# Mutations in an antibody Fv modelled against a Pleurotus DUF952 protein

The starting design was an antibody Fv set against a DUF952 domain-containing protein from Pleurotus. Every structure and every verdict on binding came from prediction rather than measurement. Residues are numbered sequentially along each chain.

Target: MANIHQATYVYKLVHPTTPPPDPLPASLPLSELDVQSGFIHLSTARQVPGTLKLFFTNEPRMYVLRIPIKAIEKDLRWEAPSVPVSGDGDAESTFPHLYNGTLGSAEVESVALWEKGEGTWDNVLGTEEVTSWLFD

Starting design: VH: EVKLQESGAELVKPGASVKLSCKASGYDFPNEFFDWVKQRPGQGLEWIGNIDYDSGDTNYNEKFKNKATLTVDTSSSTAYMQLSSLTSDDSAVYYCARTVVVSLGPGPVAMAFWGQGTSVTVSS VL: DIVMTQSQKFMSTSVGDRVSITCKASQNIKNHLSWYQQKPGKSPKPLIYWGFVRATGVPDRFTGSRSGTDFTLTISNVQSEDLADYFCEQLYSYPFTFGAGTKLELK

Co-folded model of the target and the binder:
Amino acid sequence: MANIHQATYVYKLVHPTTPPPDPLPASLPLSELDVQSGFIHLSTARQVPGTLKLFFTNEPRMYVLRIPIKAIEKDLRWEAPSVPVSGDGDAESTFPHLYNGTLGSAEVESVALWEKGEGTWDNVLGTEEVTSWLFD
Amino acid sequence: EVKLQESGAELVKPGASVKLSCKASGYDFPNEFFDWVKQRPGQGLEWIGNIDYDSGDTNYNEKFKNKATLTVDTSSSTAYMQLSSLTSDDSAVYYCARTVVVSLGPGPVAMAFWGQGTSVTVSS
Amino acid sequence: DIVMTQSQKFMSTSVGDRVSITCKASQNIKNHLSWYQQKPGKSPKPLIYWGFVRATGVPDRFTGSRSGTDFTLTISNVQSEDLADYFCEQLYSYPFTFGAGTKLELK
């Protein structure tokens, strides 16, 4: 088990066509990606910007769910990519995957809606509202 | 906006060397690579290798290990590929691309950004 | 090295048709497969990541699917701008390898 215990949170990006209900249900429906993968795809705070810029460039808004690692810890796996990536003190970056669990009102601490409009995700990510919410 | 600007076309003689460049602008992903890809006329695409932008660590396709040398200058966000001992088989378009790894599952996701290509022609 | 086989070098179609382009991996690569479109004189353009995830800005008529080591790119309601070369690439292990390509052309 990696000793990356400085992170407190992981995040789920939710496409705006399927907005999370308010209030949250006990179990949010799985995306097609999550169903096909066999686990729920999550992101660290550091991984969120790249995912937005690569896969959601044309979306005017996104929902982001903040999830304490402790709430899902027993089913959370940190899995390496299939090929090496480099990084100081870490031969490979790892990605958080939730197996055999659900995300819902018990696991999700906070829900944000980030509005990009016709601008860029860099503009949104640089705001105090985002930087003060997107914790490690 | 991410842009990859490759150096201009090269006309060179057999036995010479050439150094191609690829300048990136507009984006900084963690865990990213500069990849180089060869395409000869009427042929498919061949992966030459990649170089980690930050560390300078390289991965080469064995076929190109003694042909290509990859370097990076992080101060100018520029990757380089030197091709040595050129023969007519080296005449091709060479693309740079950037491979990024994001939270979509284990492994590199794709060569998400591509340069416009550099034509190298080797003729006597 | 992992060999990616696109058995059809050419496919003829008409505007409005549905076509399927296939790519077979020589071993299990899970979903680590991308599809690219390349038009004459242009660099490759990403279409599909991870076997089925459309890249941003790619129309819904492009879909990717997987059955074991067999991958399929399906183009429904083909448009004239879809006439291009299509390549698959595995990103499961080094060296990364491409299929030889399938050229989609008018009947």
């Amino acid at each position: 088990m990696a000793n990356i215990h400085q992170a407190t949170y992981v995040y789920k990006l939710v496409h705006p066509t399927t907005p999370p209900p308010d209030p949250l249900p006990a179990s949010l429906p799985l995306s097609e990606l999550d169903v096909q993968s066999g686990f729920i795809h999550l992101s660290t705070a550091r991984q969120v910007p790249g995912t937005l810029k690569l896969f959601f460039t044309n979306e005017p808004r996104m929902y982001v769910l903040r999830i304490p690692i402790k709430a899902i810890e027993k089913d959370l796996r940190w899995e390496a990519p299939s090929v090496p990536v480099s990084g100081d003190g870490d031969a490979e970056s790892t990605f958080p995957h939730l197996y055999n669990g659900t995300l819902g009102s018990a696991e999700v601490e906070s829900v944000a809606l980030w509005e990009k409009g016709e601008g860029t995700w860099d503009n949104v990510l640089g705001t105090e509202e985002v930087t003060s919410w997107l914790f490690d | 906006e991410v842009k990859l600007q490759e150096s201009g076309a090269e006309l060179v003689k057999p036995g010479a060397s050439v150094k191609l460049s690829c300048k990136a602008s507009g984006y900084d992903f963690p865990n990213e690579f500069f990849d180089w890809v060869k395409q000869r006329p009427g042929q498919g695409l061949e992966w030459i290798g990649n170089i980690d932008y930050d560390s300078g660590d390289t991965n080469y396709n064995e076929k190109f290990k003694n042909k290509a040398t990859l370097t990076v200058d992080t101060s100018s966000s520029t990757a380089y590929m030197q091709l040595s001992s050129l023969t007519s088989d080296d005449s091709a378009v060479y693309y740079c691309a950037r491979t990024v790894v994001v939270s979509l599952g284990p492994g590199p996701v794709a060569m998400a950004f591509w340069g416009q290509g550099t034509s190298v022609t080797v003729s006597s | 090295d992992i060999v990616m086989t696109q058995s059809q070098k050419f496919m003829s179609t008409s505007v409005g048709d549905r076509v399927s382009i296939t790519c077979k991996a020589s071993q299990n690569i899970k979903n680590h497969l991308s599809w690219y479109q390349q038009k004459p004189g242009k660099s490759p353009k990403p279409l599909i990541y991870w076997g089925f995830v459309r890249a941003t800005g790619v129309p819904d008529r492009f879909t990717g699917s997987r059955s074991g080591t067999d991958f399929t790119l399906t183009i429904s309601n083909v448009q004239s701008e879809d006439l291009a070369d299509y390549f698959c690439e595995q990103l499961y292990s080094y060296p990364f390898t491409f299929g030889a390509g399938t050229k989609l052309e008018l009947k």

Heavy-chain CDR-H3 lay across target L33, L54, F55 and F95, with heavy-chain S103 hydrogen-bonded to target S43 and T51. CDR-H1 met the target's G50–L54 helical stretch. Light-chain CDR-L2 covered target L33, Q36 and F55, while CDR-L1 and CDR-L3 met the target's S82–P84 loop segment. Each variant was built on, and compared with, the best design so far, the incumbent.

## 1. Heavy-chain V102A + light-chain F52G

The predicted effect of these mutations on binding was a reduction. Heavy-chain V102 had rested on target G50, L54 and F55, and light-chain F52 on target L33 and Q36. The variant gave no reliable pose. Both mutations removed nonpolar surface, a plausible cause, but their shares could not be separated.

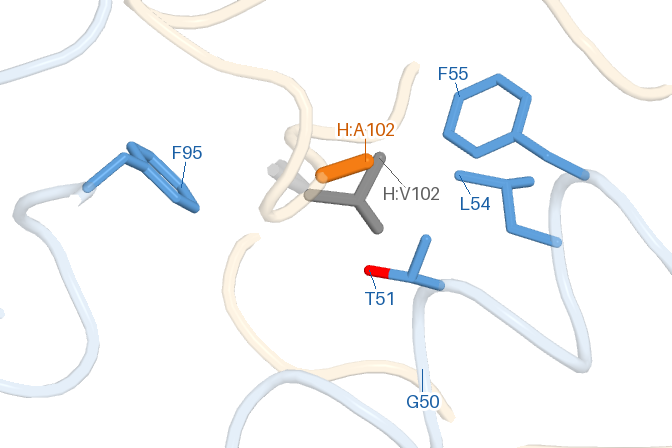
Heavy-chain V102A near target G50, L54 and F55, with the old side chain gray, the new one orange and target residues blue. Dashes in these pictures mark polar contacts in a single prediction; some don't hold up in repeat predictions, and the text doesn't count them.

## 2. Heavy-chain Y27H

The modelled effect of Y27H on binding was favorable. In CDR-H1, tyrosine had only packed against target K53; histidine kept that contact and added a hydrogen bond. An unprotonated ring nitrogen can accept a bond from lysine, which may have outweighed the loss of packing elsewhere, at target L54 and S82. This variant became the incumbent.

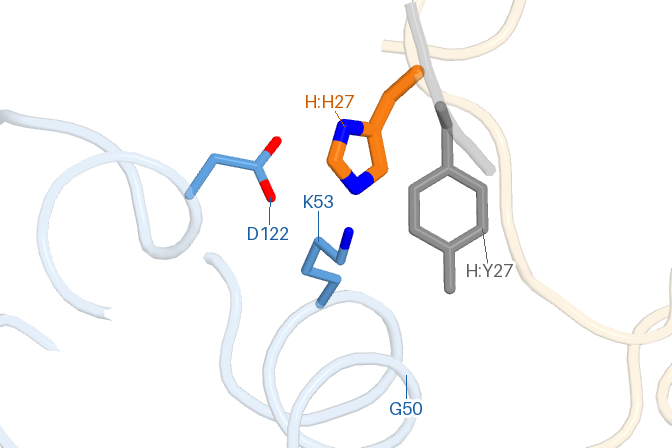
Heavy-chain Y27H with target G50, K53 and D122.

## 3. Heavy-chain P106N + P108V

For this CDR-H3 pair, the computed verdict was favorable. Heavy-chain P106 had leaned on target F55, whereas asparagine met target H97 and hydrogen-bonded to it. Position 108 made no lasting contact as either residue. The new bond may have helped, as may freeing the loop from its prolines, but neither mutation was tested alone. Both were carried forward.

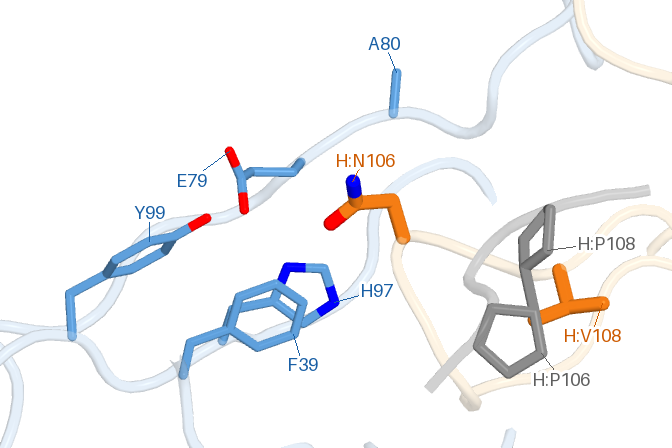
Heavy-chain P106N + P108V near target E79, A80 and H97, with the old binder laid onto the new pose.

## 4. Heavy-chain V100P + light-chain V53I

Against the incumbent, this pair brought a large predicted improvement. In CDR-L2, the longer isoleucine retained valine's contact with target F55 and also reached target L33, suiting that hydrophobic patch. Heavy-chain position 100 only grazed target L54 before and after, so any benefit from proline probably came through the shape of CDR-H3.

Elsewhere, heavy-chain P30 gained target G50, heavy-chain L104 gained target H41, and heavy-chain N31 replaced D52 in bonding to the target S86 backbone. Both mutations were kept, their separate contributions unknown.

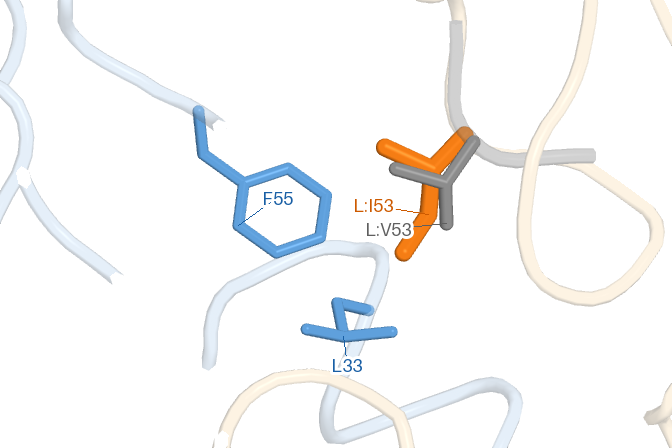
Light-chain V53I with target L33 and F55.

## 5. Heavy-chain L104F + V108Y

The computed effect on binding was strongly detrimental. Heavy-chain L104 had nestled among target L33, H41, T51, F55 and F56; phenylalanine retained only L33 and F55, suggesting that a flat ring fitted poorly there. Tyrosine at heavy-chain 108 packed on target V83, which valine had only brushed, but several CDR-H1 contacts disappeared. The incumbent stood.

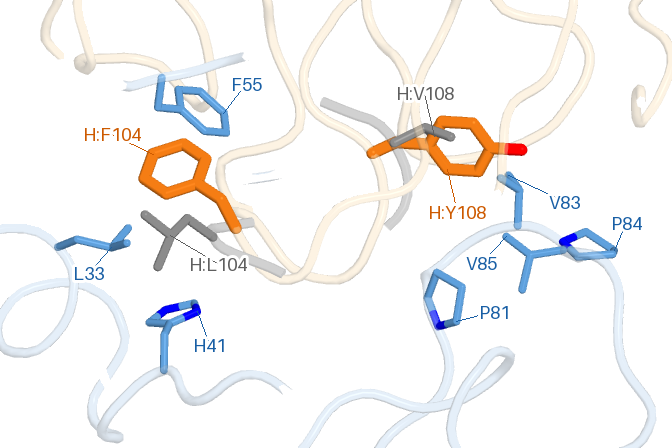
Heavy-chain L104F + V108Y among target L33, H41, F55, V83 and V85.

## 6. Heavy-chain G105L + light-chain Y49W

Here the predicted verdict was strongly unfavorable. Heavy-chain G105 had skimmed target H41, and leucine instead packed on target L33 and F55. Light-chain framework position 49 contacted target L54 and F55 with either ring. However, heavy-chain L104 lost its packing on target H41, and light-chain I53 lost target F55. The added bulk may have displaced well-seated neighbors, and neither mutation was kept.

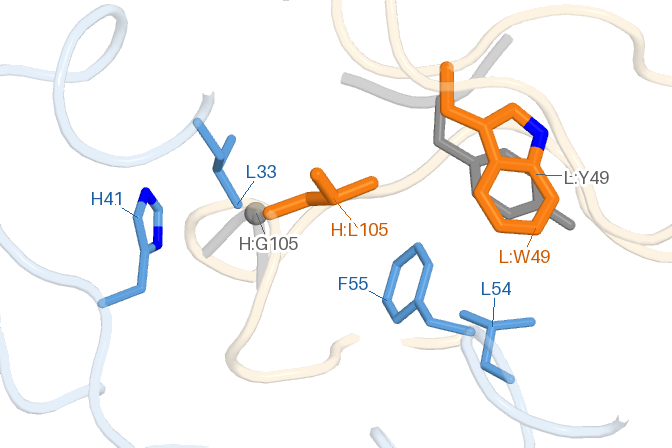
Heavy-chain G105L + light-chain Y49W with target L33, H41, L54 and F55.

## 7. Heavy-chain G107D + light-chain L91I

The modelled effect, relative to the incumbent, was a large reduction in binding. Aspartate in CDR-H3 packed on target P81 and F95, which glycine had hardly reached, and hydrogen-bonded to target H97. In CDR-L3, isoleucine lost the bond from the light-chain L91 backbone to target S82. CDR-H1 also shifted, losing contacts with target K53 and L54 while gaining target E92. Placing a charge against nonpolar residues, or disturbing either loop, could explain the result. The pair was dropped.

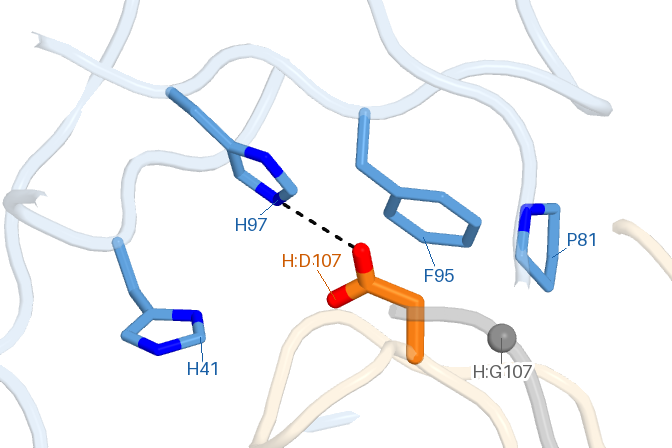
Heavy-chain G107D with target H41, P81, F95 and H97.

## 8. Heavy-chain P30L + light-chain Y92I

The predicted effect on binding was detrimental. Heavy-chain P30 had sat against target G50, whereas leucine met target R46 and E92, charged partners less suited to it. Light-chain position 92 exchanged packing on target S82 for a backbone hydrogen bond to it. Heavy-chain F29 also lost target L54, and light-chain H32 lost its packing on target S82. Either mutation could have been responsible, and neither was retained.

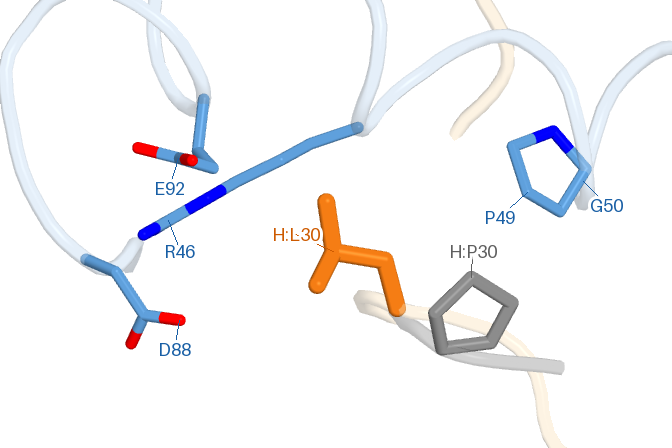
Heavy-chain P30L near target R46, G50 and E92.

## 9. Light-chain H32S

For H32S, the computed verdict was strongly unfavorable. This CDR-L1 histidine had both packed against and hydrogen-bonded to target S82. Serine, apparently too short to span the gap, made no stable contact. A new bond from heavy-chain N106 to target S82 did not compensate, and CDR-H1 contacts were lost too. Histidine was retained.

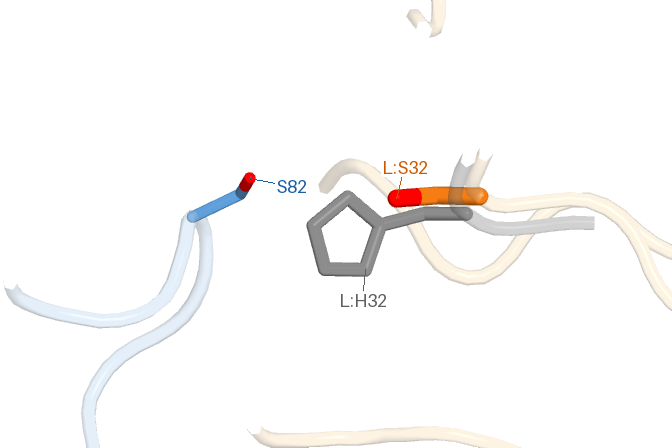
Light-chain H32S with target S82.

## 10. Heavy-chain N31S + S103L

These mutations caused a large predicted reduction in binding. Heavy-chain N31 had bonded to the target S86 backbone. Heavy-chain S103 had bonded to target S43 and T51 while fitting against target Q47 and F95. No trustworthy pose emerged, and the variant was discarded. Leucine lacks a hydroxyl and may have been too large for that polar site, although shortening N31 could also have mattered.

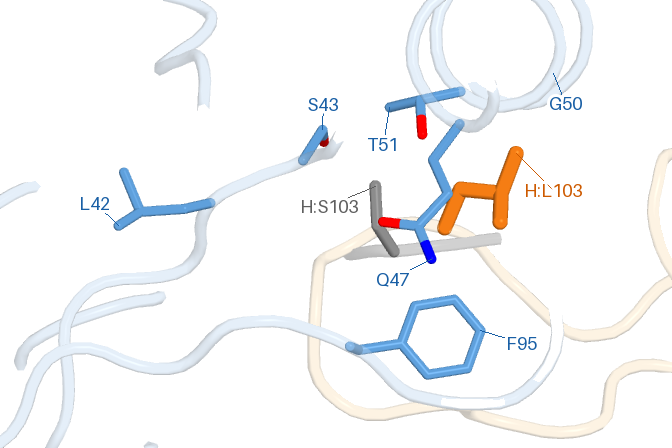
Heavy-chain S103L among target S43, Q47, T51 and F95.

## 11. Light-chain S93Y

The modelled effect of S93Y was strongly detrimental. Serine and tyrosine alike made only glancing contact with target V83 from CDR-L3. Heavy-chain P30 lost target G50 and heavy-chain N31 lost its bond to target S86, hinting at a shifted pose, but the local contacts did not explain the decline. Serine stayed.

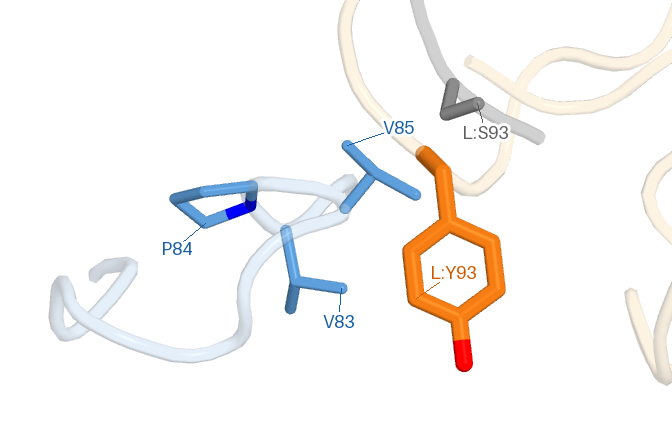
Light-chain S93Y near target V83, P84 and V85.

## 12. Heavy-chain D28I + light-chain F96L

The predicted verdict on this pair was strongly unfavorable. The heavy-chain D28 backbone had hydrogen-bonded to target K53, while isoleucine held no consistent contact. Light-chain F96 had packed on target V83, which the smaller leucine scarcely reached. Either loss may have outweighed new contacts between light-chain Y94 and target P84. The incumbent was unchanged.

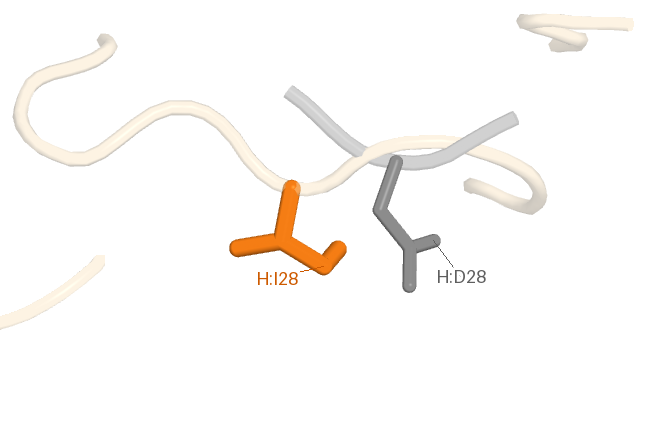
Heavy-chain D28I, with no target residue close enough to be drawn.

## 13. Light-chain Y92D

The computed effect of Y92D was a large reduction in binding. Tyrosine had packed against target S82, whereas aspartate only grazed target S82 and V83. Heavy-chain P30 and N31 again lost their contacts. Together with variant 8, this suggested that the broad aromatic ring helped seat CDR-L3. Tyrosine was kept.

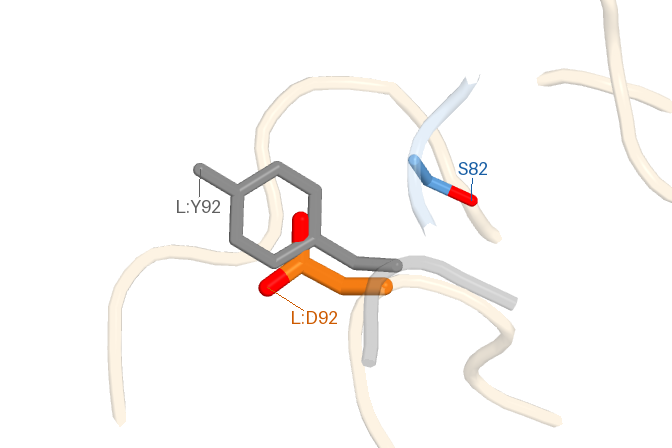
Light-chain Y92D with target S82.

## 14. Heavy-chain V102A + light-chain Y49G

The predicted effect on binding was strongly detrimental. Heavy-chain V102 had contacted target T51, L54 and F55, and light-chain Y49 had also covered target L54 and F55. Trimming both left no dependable pose, probably by uncovering the same hydrophobic patch. The result echoed variant 1, although V102A was never tested alone. Neither mutation was adopted.

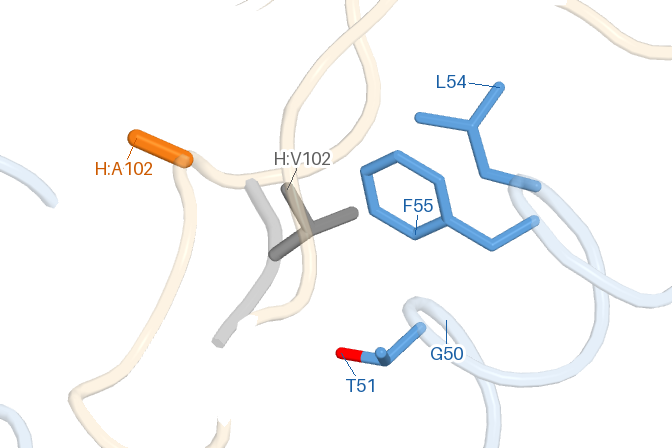
Heavy-chain V102A near target T51, L54 and F55, with the variant laid onto the earlier design's pose.

## 15. Light-chain Y49F + F52H

For this pair, the modelled verdict was strongly unfavorable. Phenylalanine at light-chain 49 preserved packing on target L54 and F55. Histidine at light-chain 52 preserved packing on target L33 and Q36 and added a hydrogen bond to Q36. Elsewhere, heavy-chain D28 approached the like-charged target D122, and heavy-chain P30 lost target G50. Repulsion may have contributed, but contacts at the mutated sites did not account for the decline. The incumbent remained.

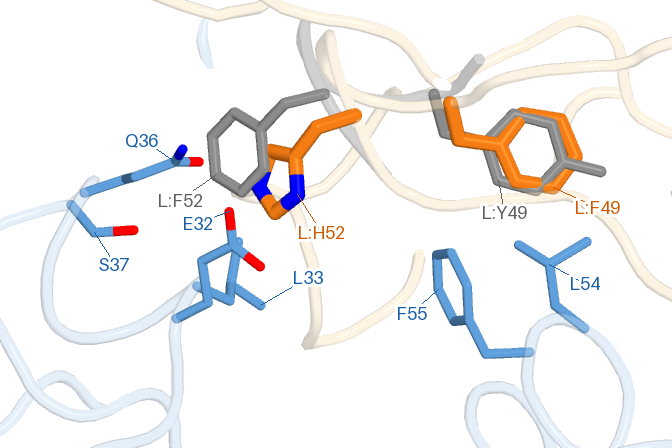
Light-chain Y49F + F52H with target L33, Q36, L54 and F55.

## The final design and the target's preferences

The best design was variant 4, carrying heavy-chain Y27H + V100P + P106N + P108V and light-chain V53I. Its interface was modelled with confidence, and its predicted binding was far better than that of the starting design.

Final design: VH: EVKLQESGAELVKPGASVKLSCKASGHDFPNEFFDWVKQRPGQGLEWIGNIDYDSGDTNYNEKFKNKATLTVDTSSSTAYMQLSSLTSDDSAVYYCARTPVVSLGNGVVAMAFWGQGTSVTVSS VL: DIVMTQSQKFMSTSVGDRVSITCKASQNIKNHLSWYQQKPGKSPKPLIYWGFIRATGVPDRFTGSRSGTDFTLTISNVQSEDLADYFCEQLYSYPFTFGAGTKLELK

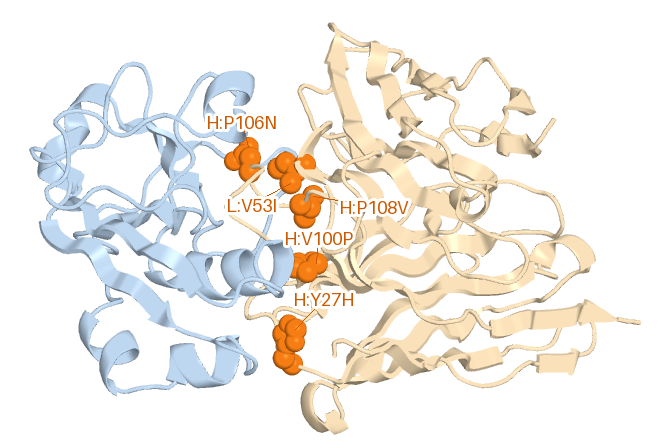
The whole final complex, with the target pale blue, the binder pale orange and side chains that differ from the start as orange spheres.

The predictions favored close-fitting hydrophobic cover over target L33, L54 and F55: aliphatic side chains at heavy-chain 102 and 104 and light-chain 53, and aromatic ones at light-chain 49 and 52. They favored polar partners nearby, with a small hydroxyl at heavy-chain 103 for target S43 and T51, histidine at heavy-chain 27 for target K53, and asparagine at heavy-chain 106 beside target A80 and H97. Target S82 and V83 were best served by rings at light-chain H32, Y92 and F96. The prolines at heavy-chain 30 and 100 also belonged to the favored arrangement.

The predictions disfavored trimming these contact residues, adding bulk at heavy-chain 103–105, and introducing aspartate at heavy-chain 107 or light-chain 92. Much of this evidence came from paired mutations, so it was firmest at heavy-chain 27 and light-chain 32 and 92. An extra hydrogen bond or contact was not enough when established contacts, particularly those of CDR-H1, were lost.